Scientist: A strand glutamate, met by two tyrosines and a lysine from our antibody Fv, marks this site on a KEOPS complex subunit from the TACK group.

The target is: MRIEAEITLTCDNEKEAEAISMAVSPDNLVTPKELIIETRIMDSNVITLIEYQGEKIATFISTMDDLLDCISTAERAISVINKSMHF

The starting design is: VH: QVQLQQSGSEMARPGASVKLPCKASGDTITNFRLHWVKQRHGHGPEWIGNIITNSGSTNYAEKFKNKVTLTVDRSSRTVYMHLSRLTSEDSAVYYCTRYSLFDGKSYWGQGTSLTVSS VL: DILMTQTPLSLPVSLGDQASISCRSSQNLEENFGFIYLEWYLQRPGQSPKLLIYKVSNRYSGVPDRFSGSGSGTDFTLKISRVEAEDLGIYYCFQDATSTPTFGGGTKLEIK

Computed backbone of the complex, before any changes:
């Protein structure tokens, strides 16, 4: 089966978008061989497109969950840095 | 724009091997699935196999498993198709093609014409 | 492997005619979710294949609106509302829904 999906994340600013885009870059991710991930920035949006080509939908779902966790971690790290700078 | 650059013509003798390049450019995407297609004169196209450029992971049509090896040079963004034990049946045009997620469609190289003759 | 069967093998027409080309897959190209990855190509003599239609019904940039694609499941159709001389050549359907993509055998559109 082949599945395409889109995750669009609206960020507060372009620097946050750039940081998240780098975190989910294929160069910085270990991805299953069934998956191709393309990420682009448009304004302050991070657009991540995913292509899955495999036999089990569960593999796709678990990878989507992992990708969302990676995004969430990047958002928290950026938030911590911003709070430290206001100190 | 996505661009796939191939050599125009290649010549080889029967029994030899050849290495056909496909260089990707035109966008910032470095990890994608690149496919190869064979078309003999007067015949329809045939899918050969593909490679994922980041991992080097390959998948081949059964007909080509013992004929073709795909490799990638990430630094030059070039995929190579290695054809071994050449015969006249390997004389064909060979295309590389890539699907773009953002464009929702496939892009094709111009093709390499391989001639195998004594 | 999914067999893609095109009919007819040869389609003689007069300029201005409507043409209809059929493509049938040996397996359903629509599994559970997502798009149907069915494409149509035109190959003119001495040229590489040119993409006309992707994902069943979407025209590639610059393709005239006289070309339309339709279908679902196992049955797909390419229609040309008014054939022009530039439309002559061999049409191929192509599925990229599985790990082993396959082409149809081709339909030659030619002058009667």
């Amino acid at each position: 089966m082949r599945i395409e999906a889109e995750i669009t994340l609206t960020c507060d600013n372009e620097k946050e978008a750039e940081a998240i885009s780098m975190a989910v870059s294929p160069d910085n991710l270990v991805t299953p061989k069934e998956l191709i991930i393309e990420t682009r920035i448009m304004d302050s949006n991070v657009i991540t497109l995913i292509e899955y080509q495999g036999e089990k939908i569960a593999t796709f779902i678990s990878t989507m969950d992992d990708l969302l966790d990676c995004i969430s971690t990047a958002e928290r790290a950026i938030s911590v840095i911003n709070k430290s700078m206001h100190f | 724009q996505v661009q796939l650059q191939q050599s125009g013509s290649e010549m080889a003798r029967p029994g030899a091997s050849v290495k056909l390049p496909c260089k990707a450019s035109g966008d910032t995407i470095t990890n994608f699935r690149l496919h190869w297609v064979k078309q003999r004169h007067g015949h329809g196209p045939e899918w050969i196999g593909n490679i994922i450029t980041n991992s080097g992971s390959t998948n081949y049509a059964e007909k080509f498993k013992n004929k073709v090896t795909l490799t990638v040079d990430r630094s030059s963004r070039t995929v190579y198709m290695h054809l071994s034990r050449l015969t006249s049946e390997d004389s064909a045009v060979y295309y590389c093609t890539r699907y773009s997620l953002f464009d929702g469609k496939s892009y094709w190289g111009q093709g390499t014409s391989l001639t195998v003759s004594s | 492997d999914i067999l893609m069967t095109q009919t007819p093998l040869s389609l003689p027409v007069s300029l201005g005619d409507q043409a209809s080309i059929s493509c049938r897959s040996s397996q359903n190209l629509e599994e559970n979710f997502g798009f149907i990855y069915l494409e149509w190509y035109l190959q003119r003599p001495g040229q590489s294949p040119k993409l006309l239609i992707y994902k069943v019904s979407n025209r590639y940039s610059g393709v005239p609106d006289r070309f339309s694609g339709s279908g679902s499941g196992t049955d797909f159709t390419l229609k040309i509302s008014r054939v022009e001389a530039e439309d002559l050549g061999i049409y191929y359907c192509f599925q990229d829904a599985t790990s082993t993509p396959t082409f149809g055998g081709g339909t030659k559109l030619e002058i009667k």

Colleague: That is E4. Target residues carry no prefix, H: and L: mark the heavy and light chains, and numbering is sequential along each chain. Every structure is predicted, and every effect comes from comparing computed interfaces rather than from measurement.

Scientist: What does H:Y99W/H:F102I/L:Y37I do?

Colleague: Computed binding goes down sharply. Both tyrosines originally hydrogen-bond to E4, while H:F102 in CDR-H3 lies across E38, T39, R40, I47 and L49. Losing the hydroxyls or that ring could matter, but the variant cannot be placed reliably.

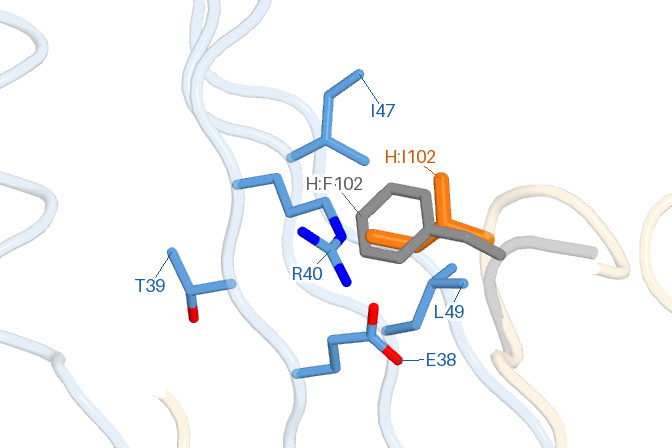
H:F102I beside E38, R40, I47 and L49, with the old side chain gray, the new one orange and target residues blue. These views use one predicted model apiece and draw its polar contacts as dashes; the text follows the consensus of the predictions, so the two can differ.

Scientist: And H:F32Y/H:Y99H/L:E31N?

Colleague: The calculation favors it, making it the best design so far. In CDR-L1, L:N31 trades contact with M1 for a hydrogen bond to the R2 backbone. H:H99 gives up the E4 bond, and H:Y32 still only grazes I36. Nearby, H:S100 gains a hydrogen bond to E38 and H:D103 a salt bridge to R40, though H:R98 loses its bridge to E38. No single edit can take the credit.

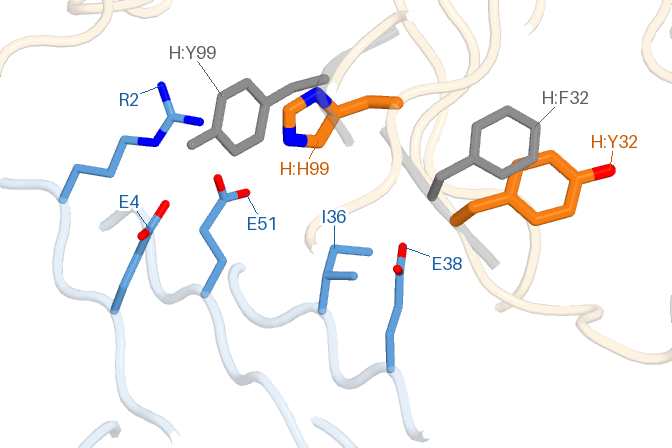
H:Y99H/H:F32Y with R2, E4, I36, E38 and E51.

Scientist: Building on that, what about H:G104K?

Colleague: It is expected to be a weaker binder. This CDR-H3 glycine has no lasting contact, and lysine scarcely reaches E4. The bond from H:S100 to E38 disappears, perhaps because the loop readjusts.

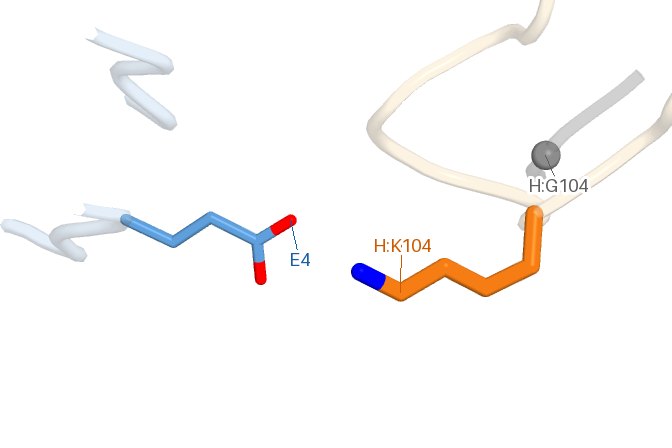
H:G104K near E4.

Scientist: How does H:S100D/H:D103E/L:S99V fare?

Colleague: Computed binding goes down. H:D100 puts a negative charge beside E38 in place of a hydrogen bond, and the longer H:E103 loses the R40 salt bridge. Closer contact between L:V99 and Q53 apparently does not compensate.

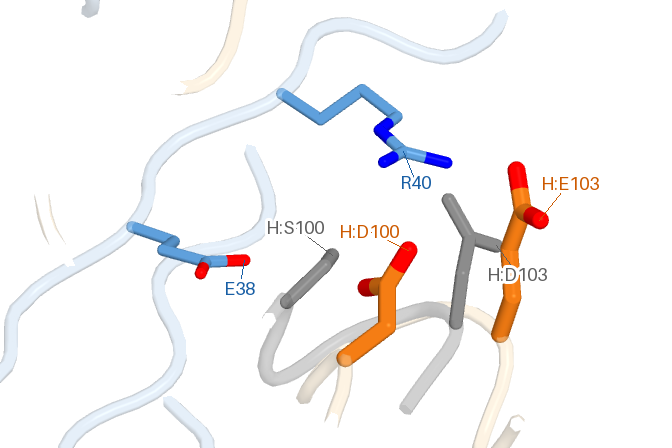
H:S100D/H:D103E with E38 and R40.

Scientist: What follows from H:F102K/H:D103R/L:D96K?

Colleague: This step is disfavored by the calculation, and the pose moves. H:K102 keeps only L49 of the ring's partners, and H:R103 loses the R40 bridge. In CDR-L3, L:K96 pairs with E4 but replaces a salt bridge to R2 with likely repulsion.

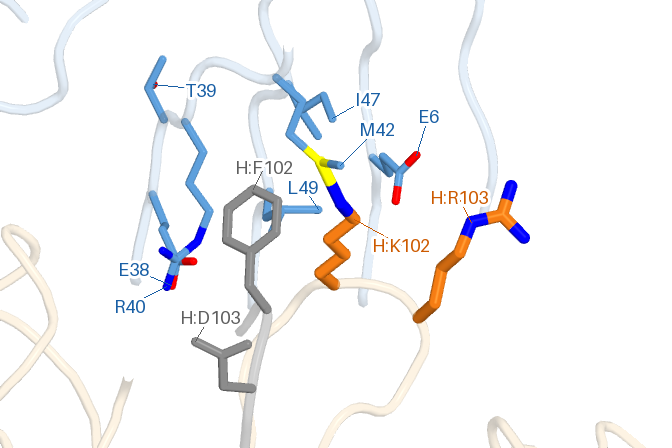
H:F102K/H:D103R with E6, R40, I47 and L49.

Scientist: Take H:R33N/H:S55D/H:S100N/L:K55Y.

Colleague: Expect a much weaker binder, with no dependable pose. The edits remove the charges behind two salt bridges, H:R33 to E51 and L:K55 to E4, which is a plausible cause. They also replace the serines contacting K33 and E38.

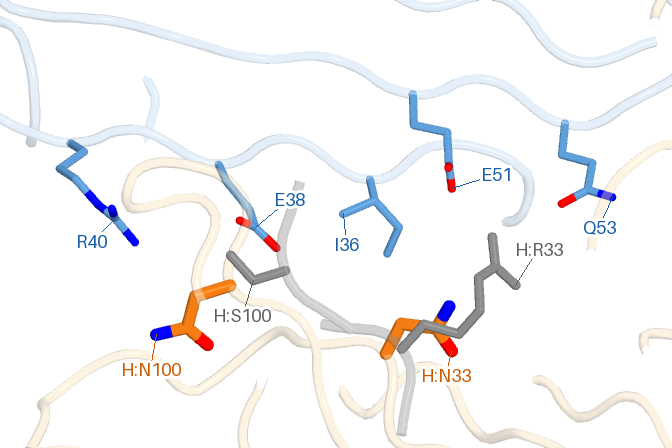
H:R33N/H:S100N laid onto the earlier pose, with E38, E51 and Q53.

Scientist: And H:S57L/H:L101A/L:D96Y?

Colleague: The calculation strongly disfavors it and settles on no clear pose. H:S57 only brushes K33, but H:L101 rests against I36, E38, L49, I50 and E51, a patch alanine probably cannot fill. Tyrosine also lacks the charge that pairs L:D96 with R2.

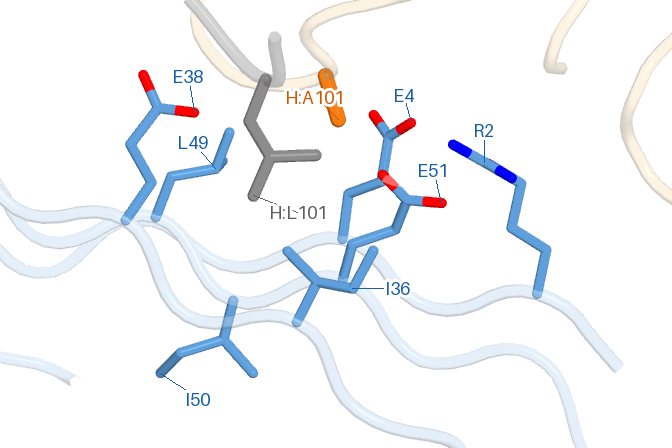
H:L101A among I36, E38, L49, I50 and E51.

Scientist: What about L:A97V alone?

Colleague: Computed binding is essentially unchanged, so alanine stays. It makes no steady contact from CDR-L3, and valine merely skims R2.

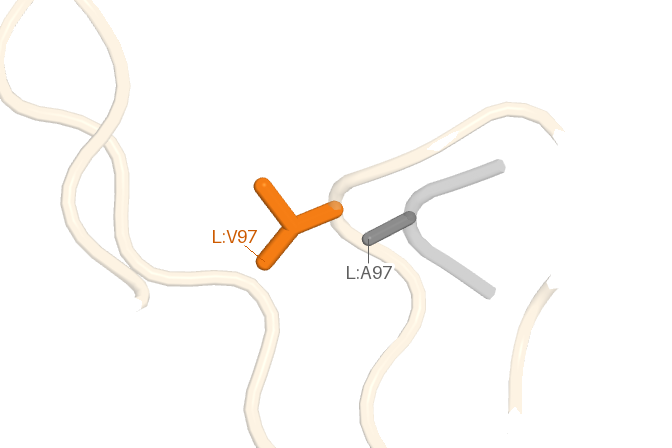
L:A97V, with no target residue close enough to draw.

Scientist: Where does H:S100N/H:F102Y/L:N31G/L:F33R lead?

Colleague: Computed binding drops steeply, leaving the new contacts uncertain. The edits replace hydrogen-bond partners of E38 and the R2 backbone, add a hydroxyl to the ring by I47 and L49, and put a charge where L:F33 meets I3. Any of these could contribute.

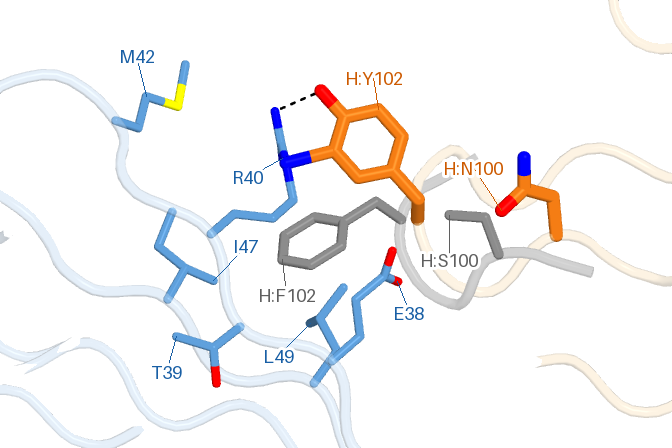
H:F102Y/H:S100N with E38, R40, I47 and L49.

Scientist: How about H:S100N/H:D103R/H:Y107L/L:N31S?

Colleague: A weaker binder is predicted. The hydrogen bonds from H:S100 to E38 and L:N31 to R2 vanish, and H:R103 brings a like charge to R40. Neither H:Y107 nor its replacement holds a target contact.

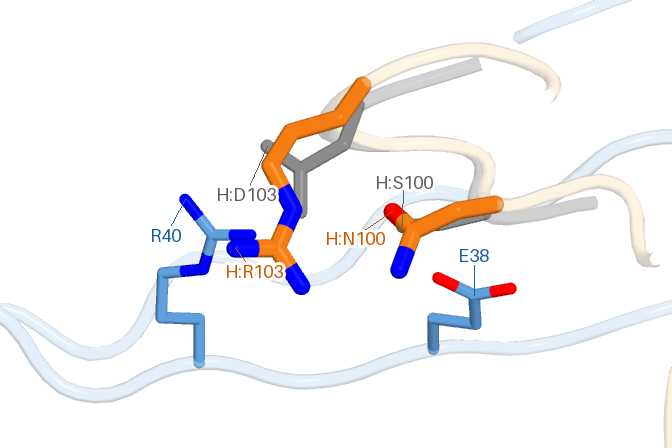
H:S100N/H:D103R with E38 and R40.

Scientist: And H:N54K/H:F102R/L:S99N?

Colleague: It is heavily disfavored by the calculation, with no trustworthy pose. H:N54 and L:S99 have little or no contact to lose, so I suspect the exchange of a well-packed ring for arginine, though this step does not isolate it.

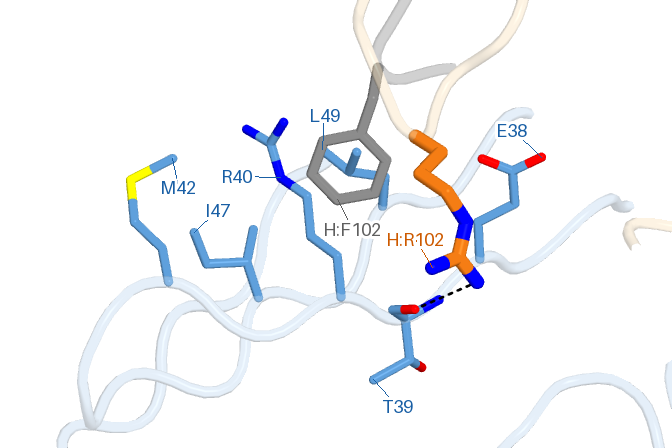
H:F102R with E38, R40, I47 and L49.

Scientist: What does H:I29V/H:S100D/H:G104K/L:F35T do?

Colleague: Computed binding goes up, and this becomes the best design so far. The edited residues hardly explain it: H:V29 grazes R40, L:T35 leaves E4 and just reaches F87, and H:D100 and H:K104 make no steady contact. However, the antibody repositions, bringing L:N32 against I57 and L:F33 against F60, while H:R33 bonds to the E34 backbone. That may outweigh the lost bonds to E38 and R40. H:S100D and H:G104K both appear in disfavored steps, so context seems to matter.

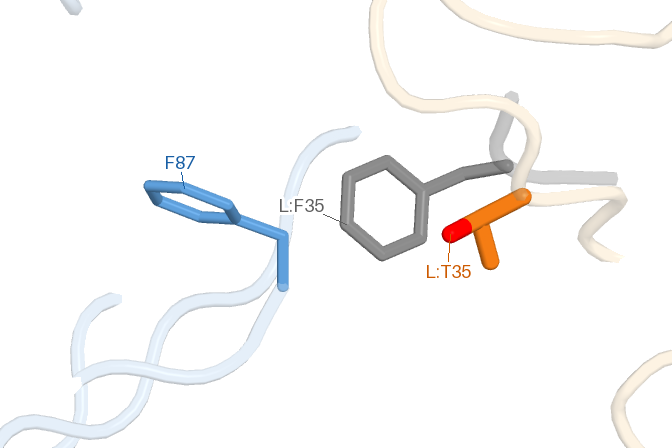
L:F35T near F87, with the old binder laid onto the new pose.

Scientist: From there, what about H:N31Q/H:F102I/L:N31W?

Colleague: It is expected to bind far more weakly. H:Q31 gains a bond to the I37 backbone, but H:I102 no longer reaches I47, and L:W31 loses the R2 backbone bond. CDR-L1 also lets go of I57, F60 and F87, possibly because tryptophan is too bulky there.

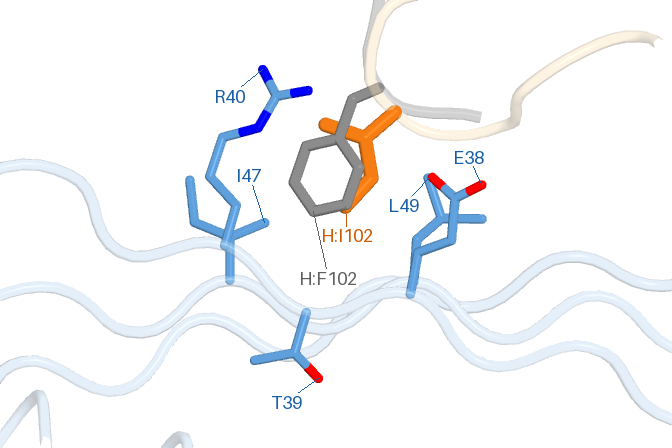
H:F102I with E38, T39, R40, I47 and L49.

Scientist: And L:D96S by itself?

Colleague: Computed binding holds about level, and aspartate is kept. Serine replaces the R2 salt bridge with a hydrogen bond and retains the backbone bond to Q53, suggesting that a neutral polar partner suffices.

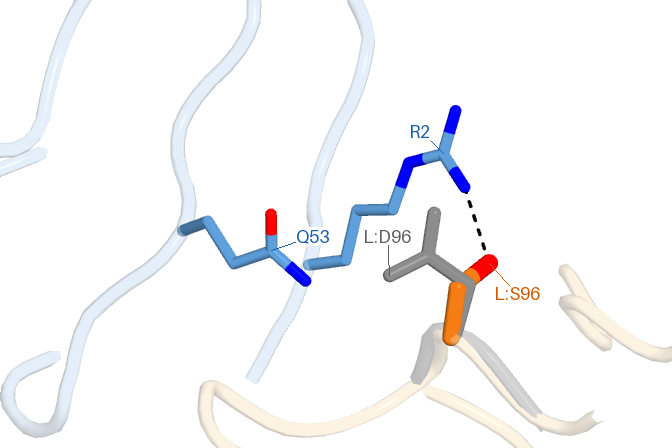
L:D96S with R2 and Q53.

Scientist: How does L:S99T fare?

Colleague: It is favored by the calculation and joins the best design so far. This CDR-L3 position exchanges a hydrogen bond to E55 for packing against G54. Threonine's extra methyl may fit where glycine leaves the backbone accessible.

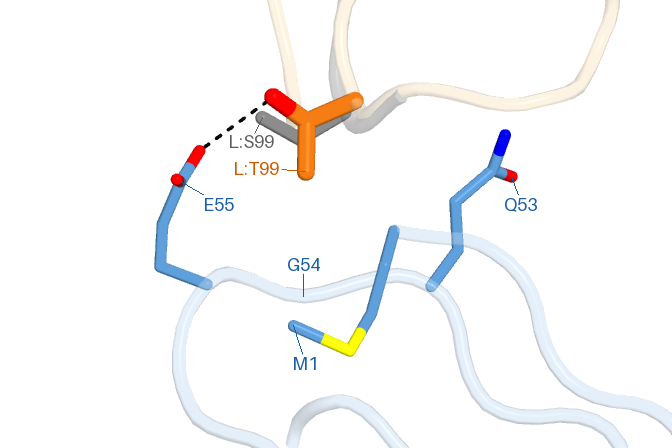
L:S99T with M1, Q53, G54 and E55.

Scientist: What about H:F102Y/L:F33R/L:K55D/L:P101I?

Colleague: Computed binding falls a long way, and no reliable pose emerges. Arginine probably suits the nonpolar neighbors of L:F33, namely I3, F60 and F87, poorly, and L:K55D reverses the charge facing E4. The effects of adding a hydroxyl to H:F102 and replacing the proline near Q53 cannot be separated from those.

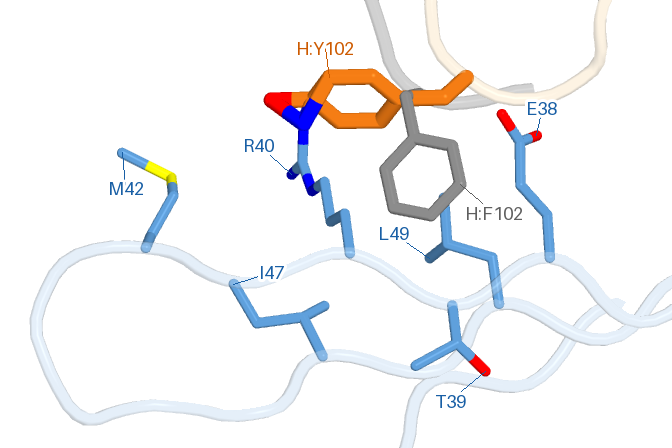
H:F102Y with E38, R40, I47 and L49.

Scientist: Which design is best overall?

Colleague: The one carrying H:I29V/H:F32Y/H:Y99H/H:S100D/H:G104K/L:E31N/L:F35T/L:S99T. It is expected to be a much stronger binder than the start, with moderate confidence in its predicted interface.

Its sequence is: VH: QVQLQQSGSEMARPGASVKLPCKASGDTVTNYRLHWVKQRHGHGPEWIGNIITNSGSTNYAEKFKNKVTLTVDRSSRTVYMHLSRLTSEDSAVYYCTRHDLFDKKSYWGQGTSLTVSS VL: DILMTQTPLSLPVSLGDQASISCRSSQNLENNFGTIYLEWYLQRPGQSPKLLIYKVSNRYSGVPDRFSGSGSGTDFTLKISRVEAEDLGIYYCFQDATTTPTFGGGTKLEIK

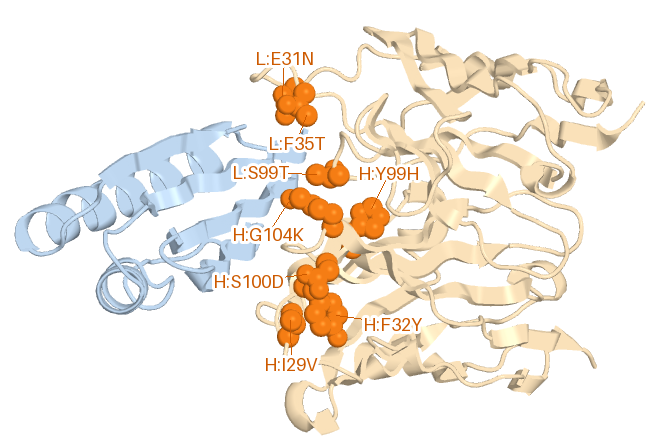
The whole final complex, target pale blue and binder pale orange, with side chains that differ from the start as orange spheres.

Scientist: So what does this target want?

Colleague: The predictions favor two hydrophobic anchors: H:L101 and H:F102 on the strands around L49, and L:F33 against I3, F60 and F87. Around them, they favor positive H:R33 and L:K55 opposite E51 and E4, hydrogen bonds from L:N31 and L:Y37 to the R2 and E4 backbones, aspartate or serine at L:96 for R2, and threonine at L:99 against G54.

They argue against shrinking or charging the anchors, removing those positive partners, and placing like charges close to E38, R40 or R2. Every variant replacing H:F102 is disfavored, though always alongside other edits, so these cautions remain inferences from combined changes.